# Fitting a minibinder to the surface of RusA

A surface that mixes exposed nonpolar side chains with charged ones sets a binder two competing tasks: covering the greasy groups, and leaving the charges with either water or a partner. The site on the bacterial crossover junction endodeoxyribonuclease RusA posed this problem, with aromatic, aliphatic and basic residues on its strands and both acids and lysines on the neighboring helices.

Target sequence: MVELDLPFPPSVNTYWRKYGNRIVLSKQAKEFKAAVMSRRAGKFGDKRLGVSITLHAPTKRKYDLDNRLKALFDALQTAGVFDDDEQIDFINVQRGEIKKGGACVVKIWEVA

Starting minibinder, 77 residues: SDNATEEEEYQELRSILRVIFKDEDLADQLAGLIARSDKMSKAEFKRRMLAVGAKMSPKDRREFRKFFAIIMADYDQ

A model of the two together, with the target as the first chain:
């Protein structure tokens, strides 16, 4: 059972940046993935998982949940927290209250 | 070496593209093209990207249209 207090995930729509003729991951995407990695949350291996996600947007501006979740799952898989989202048997996603700077709370547990 | 850096970039792109697209083989092909985008002309890059998109299922093609518009907007400047 793990609880992660993360930054607000970037949108996958802003995941890309042109640098000369080269297309790379944006600074925002790289920073978010590094922040998730730095939490050293451990690894669940091949276990069946439950995941609960609360998104605390930094402002009242509209945003798509799925674009934020894609970034979050990319970061969690890159960090090795889980291997494949196929492992997730239960997922809950909710919008929390607005917080200055934004936040994302992720709870991950093994399903018995 | 430069090969190690290109491989690391490929893996980063592959990771997010496999989240976006259901067809993992085509997602991997897109990742490869993007990782080497500076090693081909803009016209060749566009052609190869569209060729991958043309192979996609209707569901993945909807995601590809959004993705392609974002990527090529940077090239039109």
């Amino acid at each position: 059972m793990v609880e992660l207090d993360l930054p607000f995930p970037p949108s996958v729509n802003t995941y890309w940046r042109k640098y000369g003729n080269r297309i790379v991951l944006s600074k925002q995407a790289k920073e978010f993935k590094a922040a998730v990695m730095s939490r050293r949350a451990g690894k669940f291996g091949d276990k069946r998982l439950g995941v609960s996600i609360t998104l605390h947007a930094p402002t009242k501006r509209k945003y798509d949940l799925d674009n934020r979740l894609k970034a979050l799952f990319d970061a969690l898989q890159t960090a090795g927290v889980f291997d494949d989202d196929e492992q997730i048997d239960f997922i809950n996603v909710q919008r929390g209250e607005i917080k200055k700077g934004g936040a994302c709370v992720v709870k991950i547990w093994e399903v018995a | 070496s430069d090969n190690a850096t290109e491989e690391e970039e490929y893996q980063e792109l592959r990771s997010i593209l496999r989240v976006i697209f259901k067809d993992e083989d085509l997602a991997d092909q897109l990742a490869g093209l993007i990782a080497r985008s500076d090693k081909m002309s803009k016209a060749e890059f566009k052609r190869r990207m569209l060729a991958v998109g043309a192979k996609m299922s209707p569901k993945d093609r909807r995601e590809f249209r959004k993705f392609f518009a974002i990527i090529m907007a940077d090239y039109d400047q």

Every structure and binding outcome described here came from computational prediction, and none was measured. Each candidate carried one mutation in the binder and was compared with the current lead, initially the starting design.

## 1. Ile16Val

Ile16Val decreased predicted affinity sharply. In the binder's first helix, Ile16 had nestled against target Val12, Tyr15, Trp16 and Asp74, with a backbone hydrogen bond to that aspartate. The valine candidate could not be placed reliably on the target. Being one carbon smaller, valine may have left this pocket underfilled.

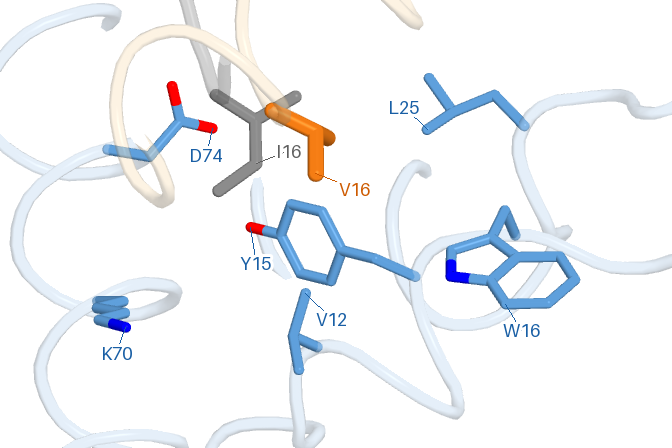
Ile16Val near target Val12, Tyr15, Trp16 and Asp74, with the old side chain gray, the new one orange and target residues blue. Here and below, any dashes link polar atoms that lie close in one sampled model; the discussion ignores those that don't recur across predictions.

## 2. Ile16Met

Predicted affinity decreased with Ile16Met. No dependable binding arrangement emerged to compare with isoleucine's fit against target Val12, Tyr15 and Trp16. Methionine is nonpolar but unbranched and flexible, so the result suggested that hydrophobicity alone was not enough here.

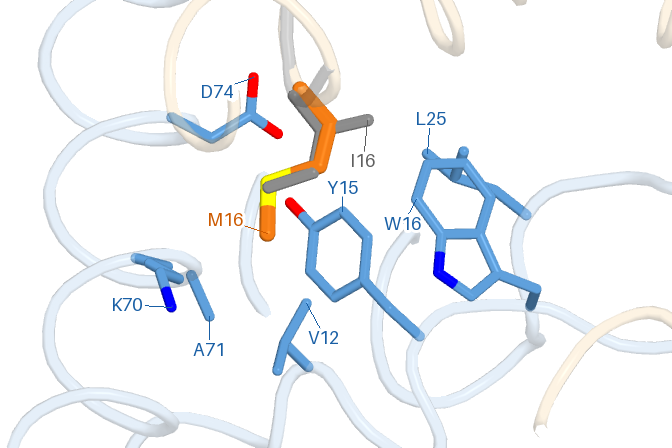
Ile16Met with target Val12, Tyr15, Trp16 and Asp74.

## 3. Ser15Arg

Ser15Arg brought a decrease in predicted affinity. From the first helix, serine had hydrogen-bonded to target Asp74 and Thr78, whereas the arginine candidate's placement was uncertain. A positive charge might seem suited to an aspartate, but the long side chain probably could not reproduce the small hydroxyl's close-range geometry.

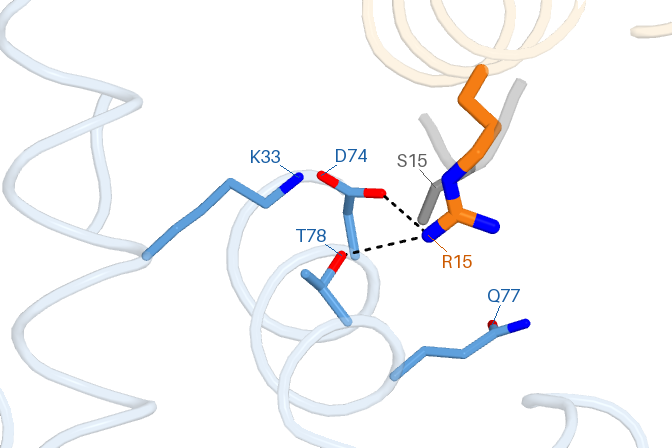
Ser15Arg beside target Lys33, Asp74, Gln77 and Thr78.

## 4. Glu9Asn

With Glu9Asn, predicted affinity increased, and this candidate became the current lead. The first-helix glutamate had formed a salt bridge with target Arg22. Asparagine instead hydrogen-bonded to the backbone of target Ile23 and rested against Val24. A short amide paired with a strand backbone may have anchored the helix better than two flexible charged side chains did.

Elsewhere, binder Ile20 gained contact with target Trp16, while binder Ser37 lost its hydrogen bond to target Asn21.

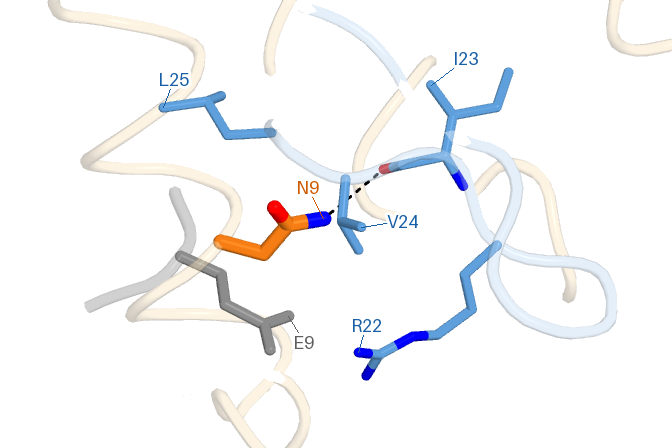
Glu9Asn alongside target Arg22, Ile23, Val24 and Leu25.

## 5. Val19Ala

Val19Ala caused a large decrease in predicted affinity. Valine, in the first helix, had lain against target Lys70, Phe73 and Asp74, and the alanine candidate yielded no trustworthy complex. A lone methyl group was probably too small to cover the aromatic ring and the lysine's hydrocarbon stem.

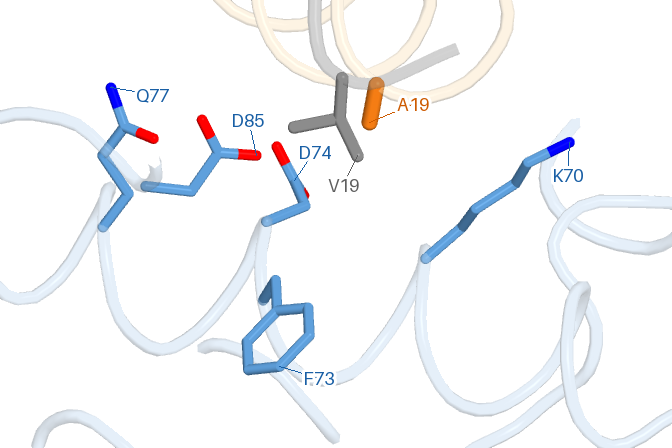
Val19Ala with target Lys70, Phe73 and Asp74.

## 6. Asp38Glu

Asp38Glu left predicted affinity about the same and was not kept. Both acids touched target Asn21 and Arg22 from a binder loop, although binder Leu17 lost contact with target Trp16. With charge and partners preserved, the extra methylene apparently offered little.

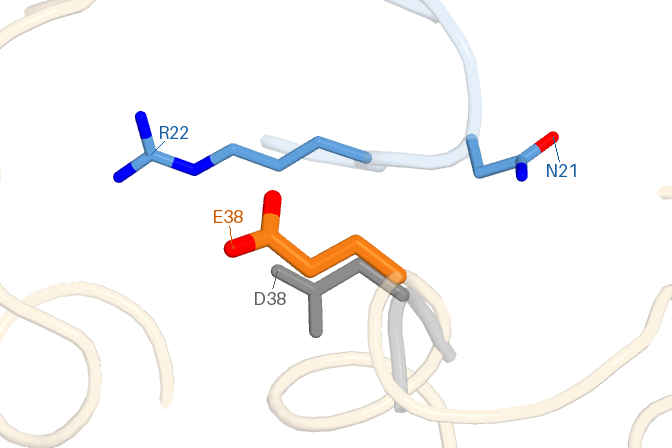
Asp38Glu next to target Asn21 and Arg22.

## 7. Glu12Gly

Predicted affinity was essentially unchanged by Glu12Gly, so the current lead stayed. In the first helix, glutamate had leaned on target Leu25 and formed a salt bridge with Lys30; glycine only grazed target Leu25 and Lys33. Gains elsewhere may have compensated, as binder Ser37 recovered its hydrogen bond to target Asn21 and binder Asp38 paired with target Arg22.

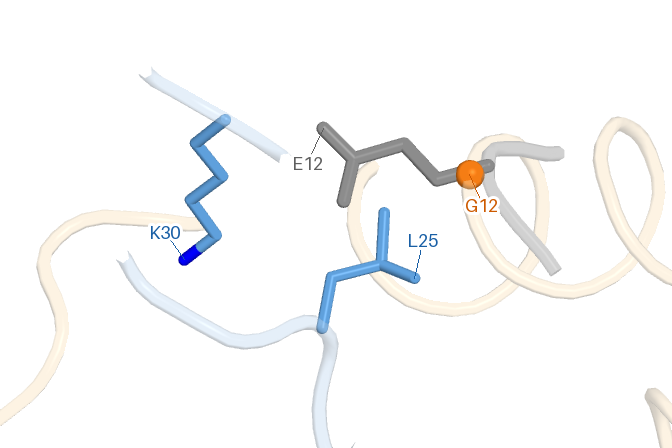
Glu12Gly with target Leu25 and Lys30.

## 8. Ile71Tyr

Ile71Tyr decreased predicted affinity greatly. Isoleucine, in the fourth helix, had covered target Trp16 and Ile23. Tyrosine still touched Ile23 and made hydrogen bonds to target Lys18 and Asn21, but no longer met Trp16. The binder shifted, and its Asn9 lost hold of the target strand. The larger ring seemed to win its polar contacts at the expense of the overall fit.

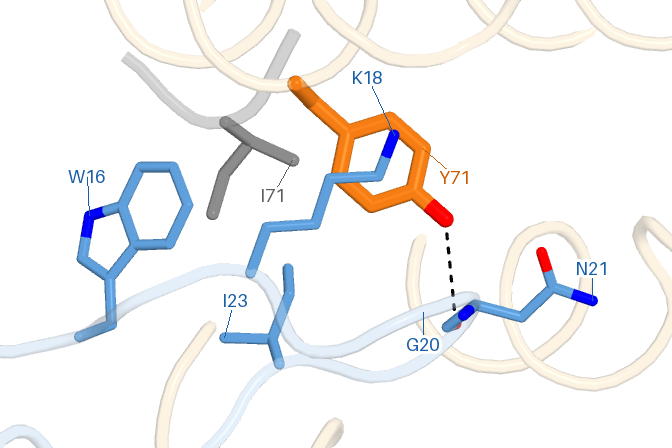
Ile71Tyr among target Trp16, Lys18, Asn21 and Ile23.

## 9. Ile16Phe

Ile16Phe produced a steep decrease in predicted affinity. Phenylalanine retained isoleucine's contacts with target Val12, Tyr15, Trp16 and Asp74, so its immediate partners did not explain the result. Among changes elsewhere, binder Glu12 lost its salt bridge to target Lys30, and binder Leu17 parted from target Trp16. Accommodating the ring may have disturbed the rest of the first helix.

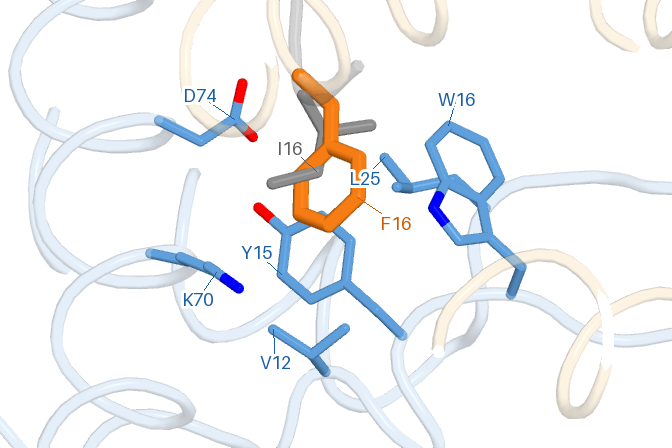
Ile16Phe with target Val12, Tyr15, Trp16 and Asp74.

## 10. Asn9Trp

After Asn9Trp, predicted affinity decreased substantially. Tryptophan kept a hydrogen bond to the backbone of target Ile23 but lay against Arg22 instead of Val24. The binder moved, and its Leu13 exchanged target Trp16 and Leu25 for Ile23. The hydrogen bond alone was thus insufficient, perhaps because the bulky indole could supply it only by displacing the helix.

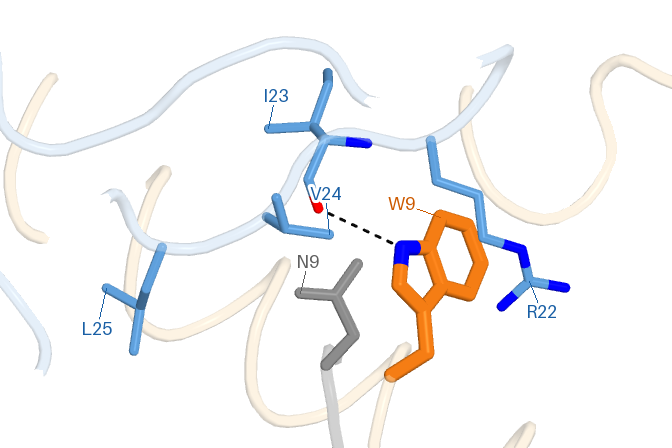
Asn9Trp alongside target Arg22, Ile23, Val24 and Leu25.

## 11. Ser37Val

Ser37Val increased predicted affinity and joined Glu9Asn in the current lead. This loop serine had only brushed target Asn21, Arg22 and Ile23, whereas valine settled against Arg22 and Ile23. Its methyl groups probably suited the isoleucine and the arginine's nonpolar stem better than a hydroxyl did, even though binder Phe45 lost contact with target Ile23.

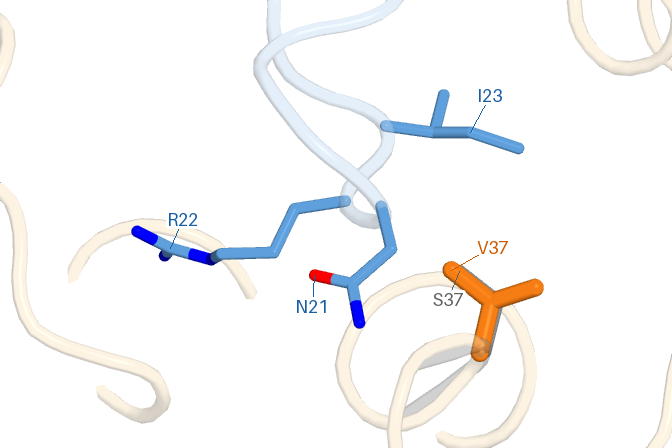
Ser37Val beside target Asn21, Arg22 and Ile23.

## 12. Glu63Leu

Glu63Leu made no appreciable difference to predicted affinity and was not carried forward. The fourth-helix glutamate had formed a salt bridge with target Lys70, which leucine scarcely reached. Binder Lys66 also ceased to lie near that lysine, so the loss of an attraction may have been offset by relief of a repulsion.

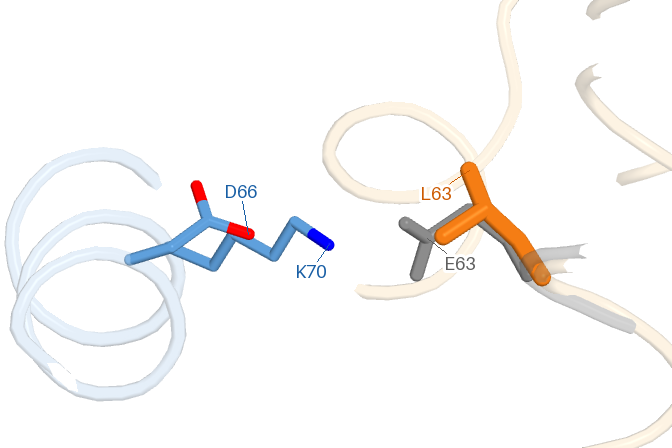
Glu63Leu with target Asp66 and Lys70.

## 13. Glu12Leu

With Glu12Leu, predicted affinity decreased sharply. Glutamate had contacted target Leu25 and Lys30, but the leucine candidate had no well-defined placement. Since glycine had been tolerated here in an earlier lead, the missing salt bridge was unlikely to be the whole cause. A branched nonpolar group may have fitted poorly beside the target's lysines.

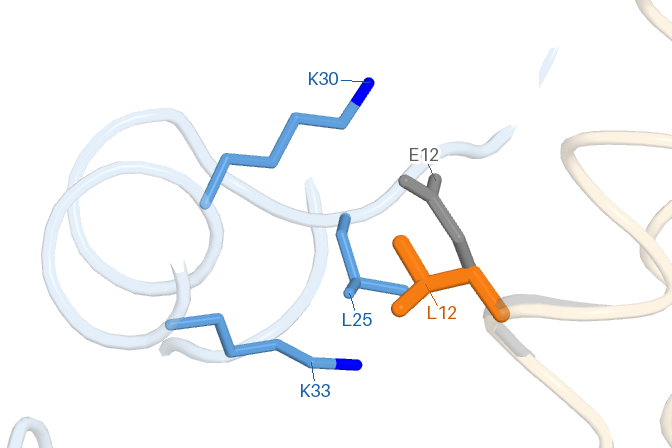
Glu12Leu overlaid on the earlier design's pose, with target Leu25, Lys30 and Lys33.

## 14. Asp74Val

Asp74Val gave a large increase in predicted affinity and was added to the current lead. The binder's Asp74, in its fourth helix, had hydrogen-bonded to the backbone of target Lys18. Valine gave up that bond and fitted against target Trp16, Arg17, Lys18 and Ile23. Backbone hydrogen bonds also appeared from binder Thr5 to target Arg22 and from binder Tyr75 to target Lys18.

Despite its basic residues, this patch offered a ring, an aliphatic side chain and long hydrocarbon stems. Valine probably covered them without the cost of stripping water from a carboxylate.

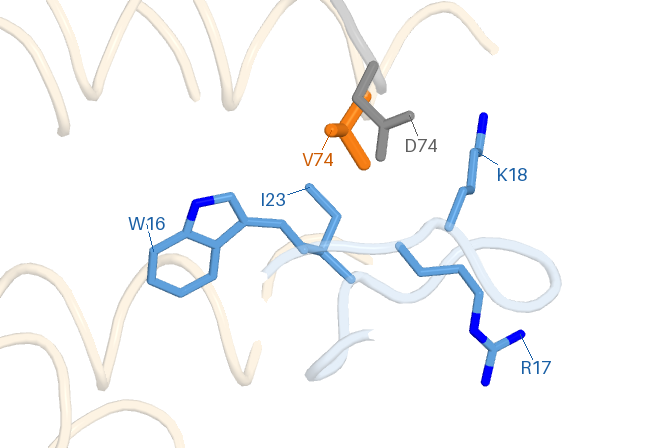
Binder Asp74Val among target Trp16, Arg17, Lys18 and Ile23.

## 15. Ile70Val

Predicted affinity held steady with Ile70Val, and the current lead kept isoleucine. Either side chain reached target Asn13 from the fourth helix, although binder Ile71 lost contact with target Ile23. The trimming that had been costly at binder position 16 was tolerated here, perhaps because this polar loop residue demanded a less exact fit.

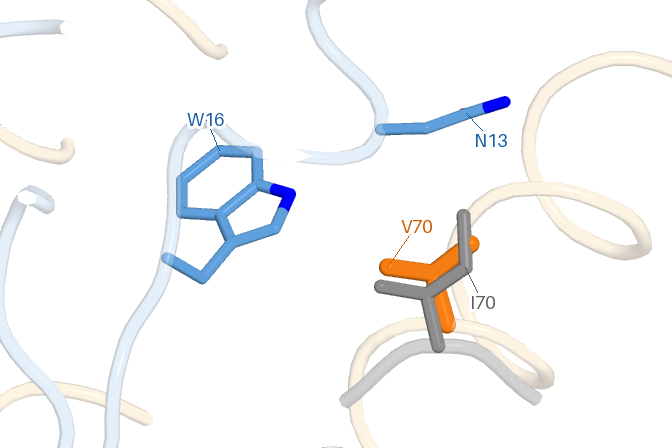
Ile70Val near target Asn13 and Trp16.

## 16. Phe67Leu

Phe67Leu left predicted affinity much as it was and was not retained. Leucine took over the contact with target Trp16 from this fourth-helix position, and binder Leu17 and Ile70 now touched the same tryptophan. Nonpolar coverage apparently sufficed without an aromatic ring.

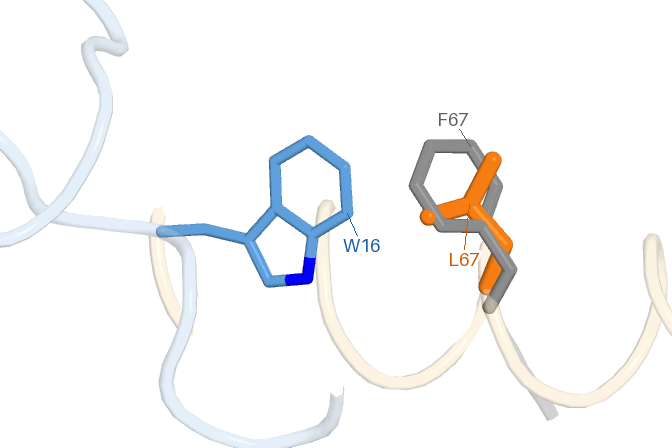
Phe67Leu beside target Trp16.

## 17. Val19Leu

Val19Leu had little effect on predicted affinity, so valine stayed. Leucine preserved contact with target Phe73 and Asp74 and reached Asp85 in place of Lys70. Binder Ile16 and Ile20 took up contact with that lysine, while some polar links disappeared, including the bond from binder Ser15 to target Thr78. Taken with the alanine result, this suggested that position 19 needed some nonpolar bulk but had room for more.

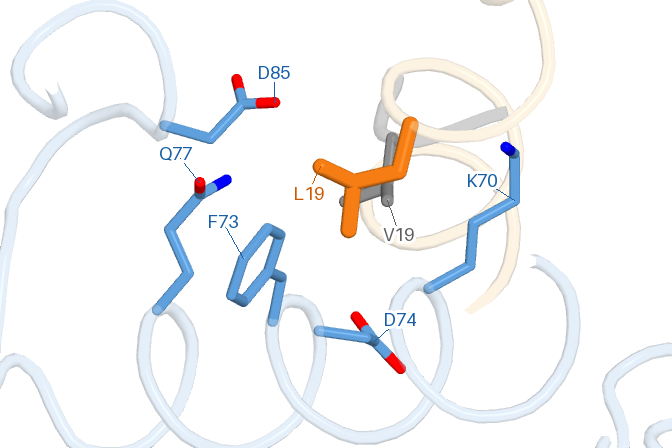
Val19Leu with target Lys70, Phe73, Asp74 and Asp85.

## 18. Leu13Ile

With Leu13Ile, predicted affinity remained about level, and the current lead was unchanged. Both isomers rested on target Trp16 from the first helix. Binder Leu17 gained contact with that tryptophan as binder Ile20 lost it, suggesting that neighboring side chains could share the task of covering it.

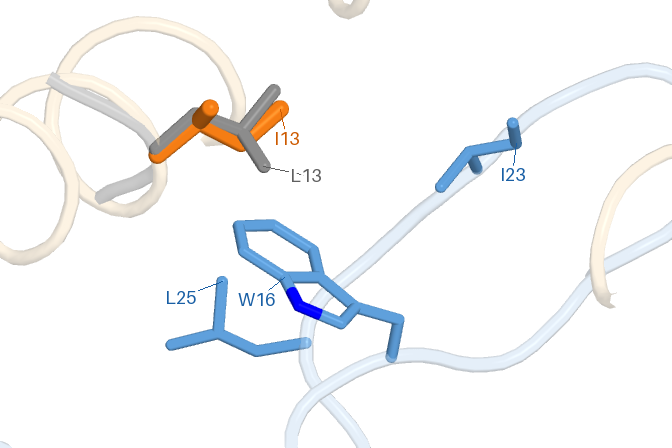
Leu13Ile near target Trp16, Ile23 and Leu25.

## 19. Asp2Glu

Asp2Glu did not noticeably alter predicted affinity and was not adopted. In the binder's N-terminal loop, aspartate had touched target Tyr19 and formed a salt bridge with Arg17; glutamate kept only the tyrosine contact. An ion pair so near a chain end may have been too mobile to contribute much.

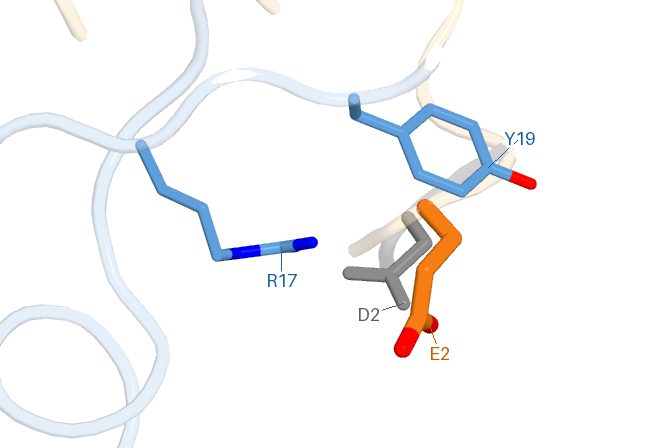
Asp2Glu with target Arg17 and Tyr19.

## What the predictions favor against RusA

The best design overall was candidate 14, carrying Glu9Asn + Ser37Val + Asp74Val. Its predicted affinity was far higher than that of the starting design, and its interface was modelled with confidence.

Final sequence: SDNATEEENYQELRSILRVIFKDEDLADQLAGLIARVDKMSKAEFKRRMLAVGAKMSPKDRREFRKFFAIIMAVYDQ

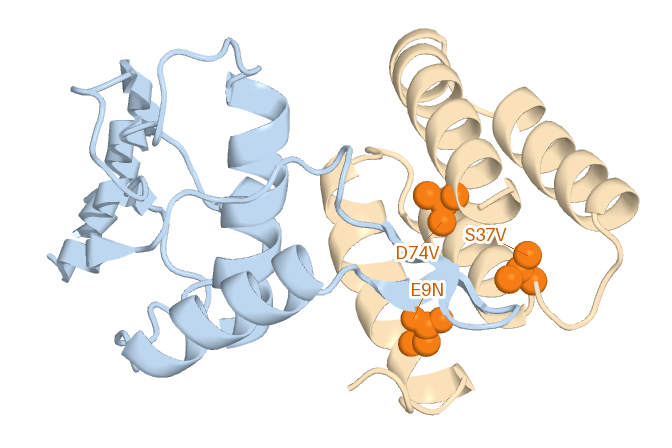
The whole final complex, with the target pale blue, the binder pale orange and the side chains of Glu9Asn + Ser37Val + Asp74Val as orange spheres.

The predictions favored closely fitted nonpolar cover over target Trp16 and Ile23. On the binder, this meant isoleucine at positions 16 and 71 and valine at 37 and 74, supported by leucine or isoleucine at 13 and phenylalanine or leucine at 67. Valine or leucine at binder position 19 covered the target helix around Phe73.

The favored polar anchors were short: binder Asn9 against the backbone of target Ile23, and binder Ser15 against target Asp74 and Thr78. Salt bridges from binder positions 2, 12 and 63 could each be lost with little predicted cost.

The models argued against valine, methionine or phenylalanine at binder position 16, alanine at 19, arginine at 15, leucine at 12, and large aromatic rings at 9 or 71. Added hydrophobicity appeared to increase predicted affinity only where the side chain's size and shape also suited the surface.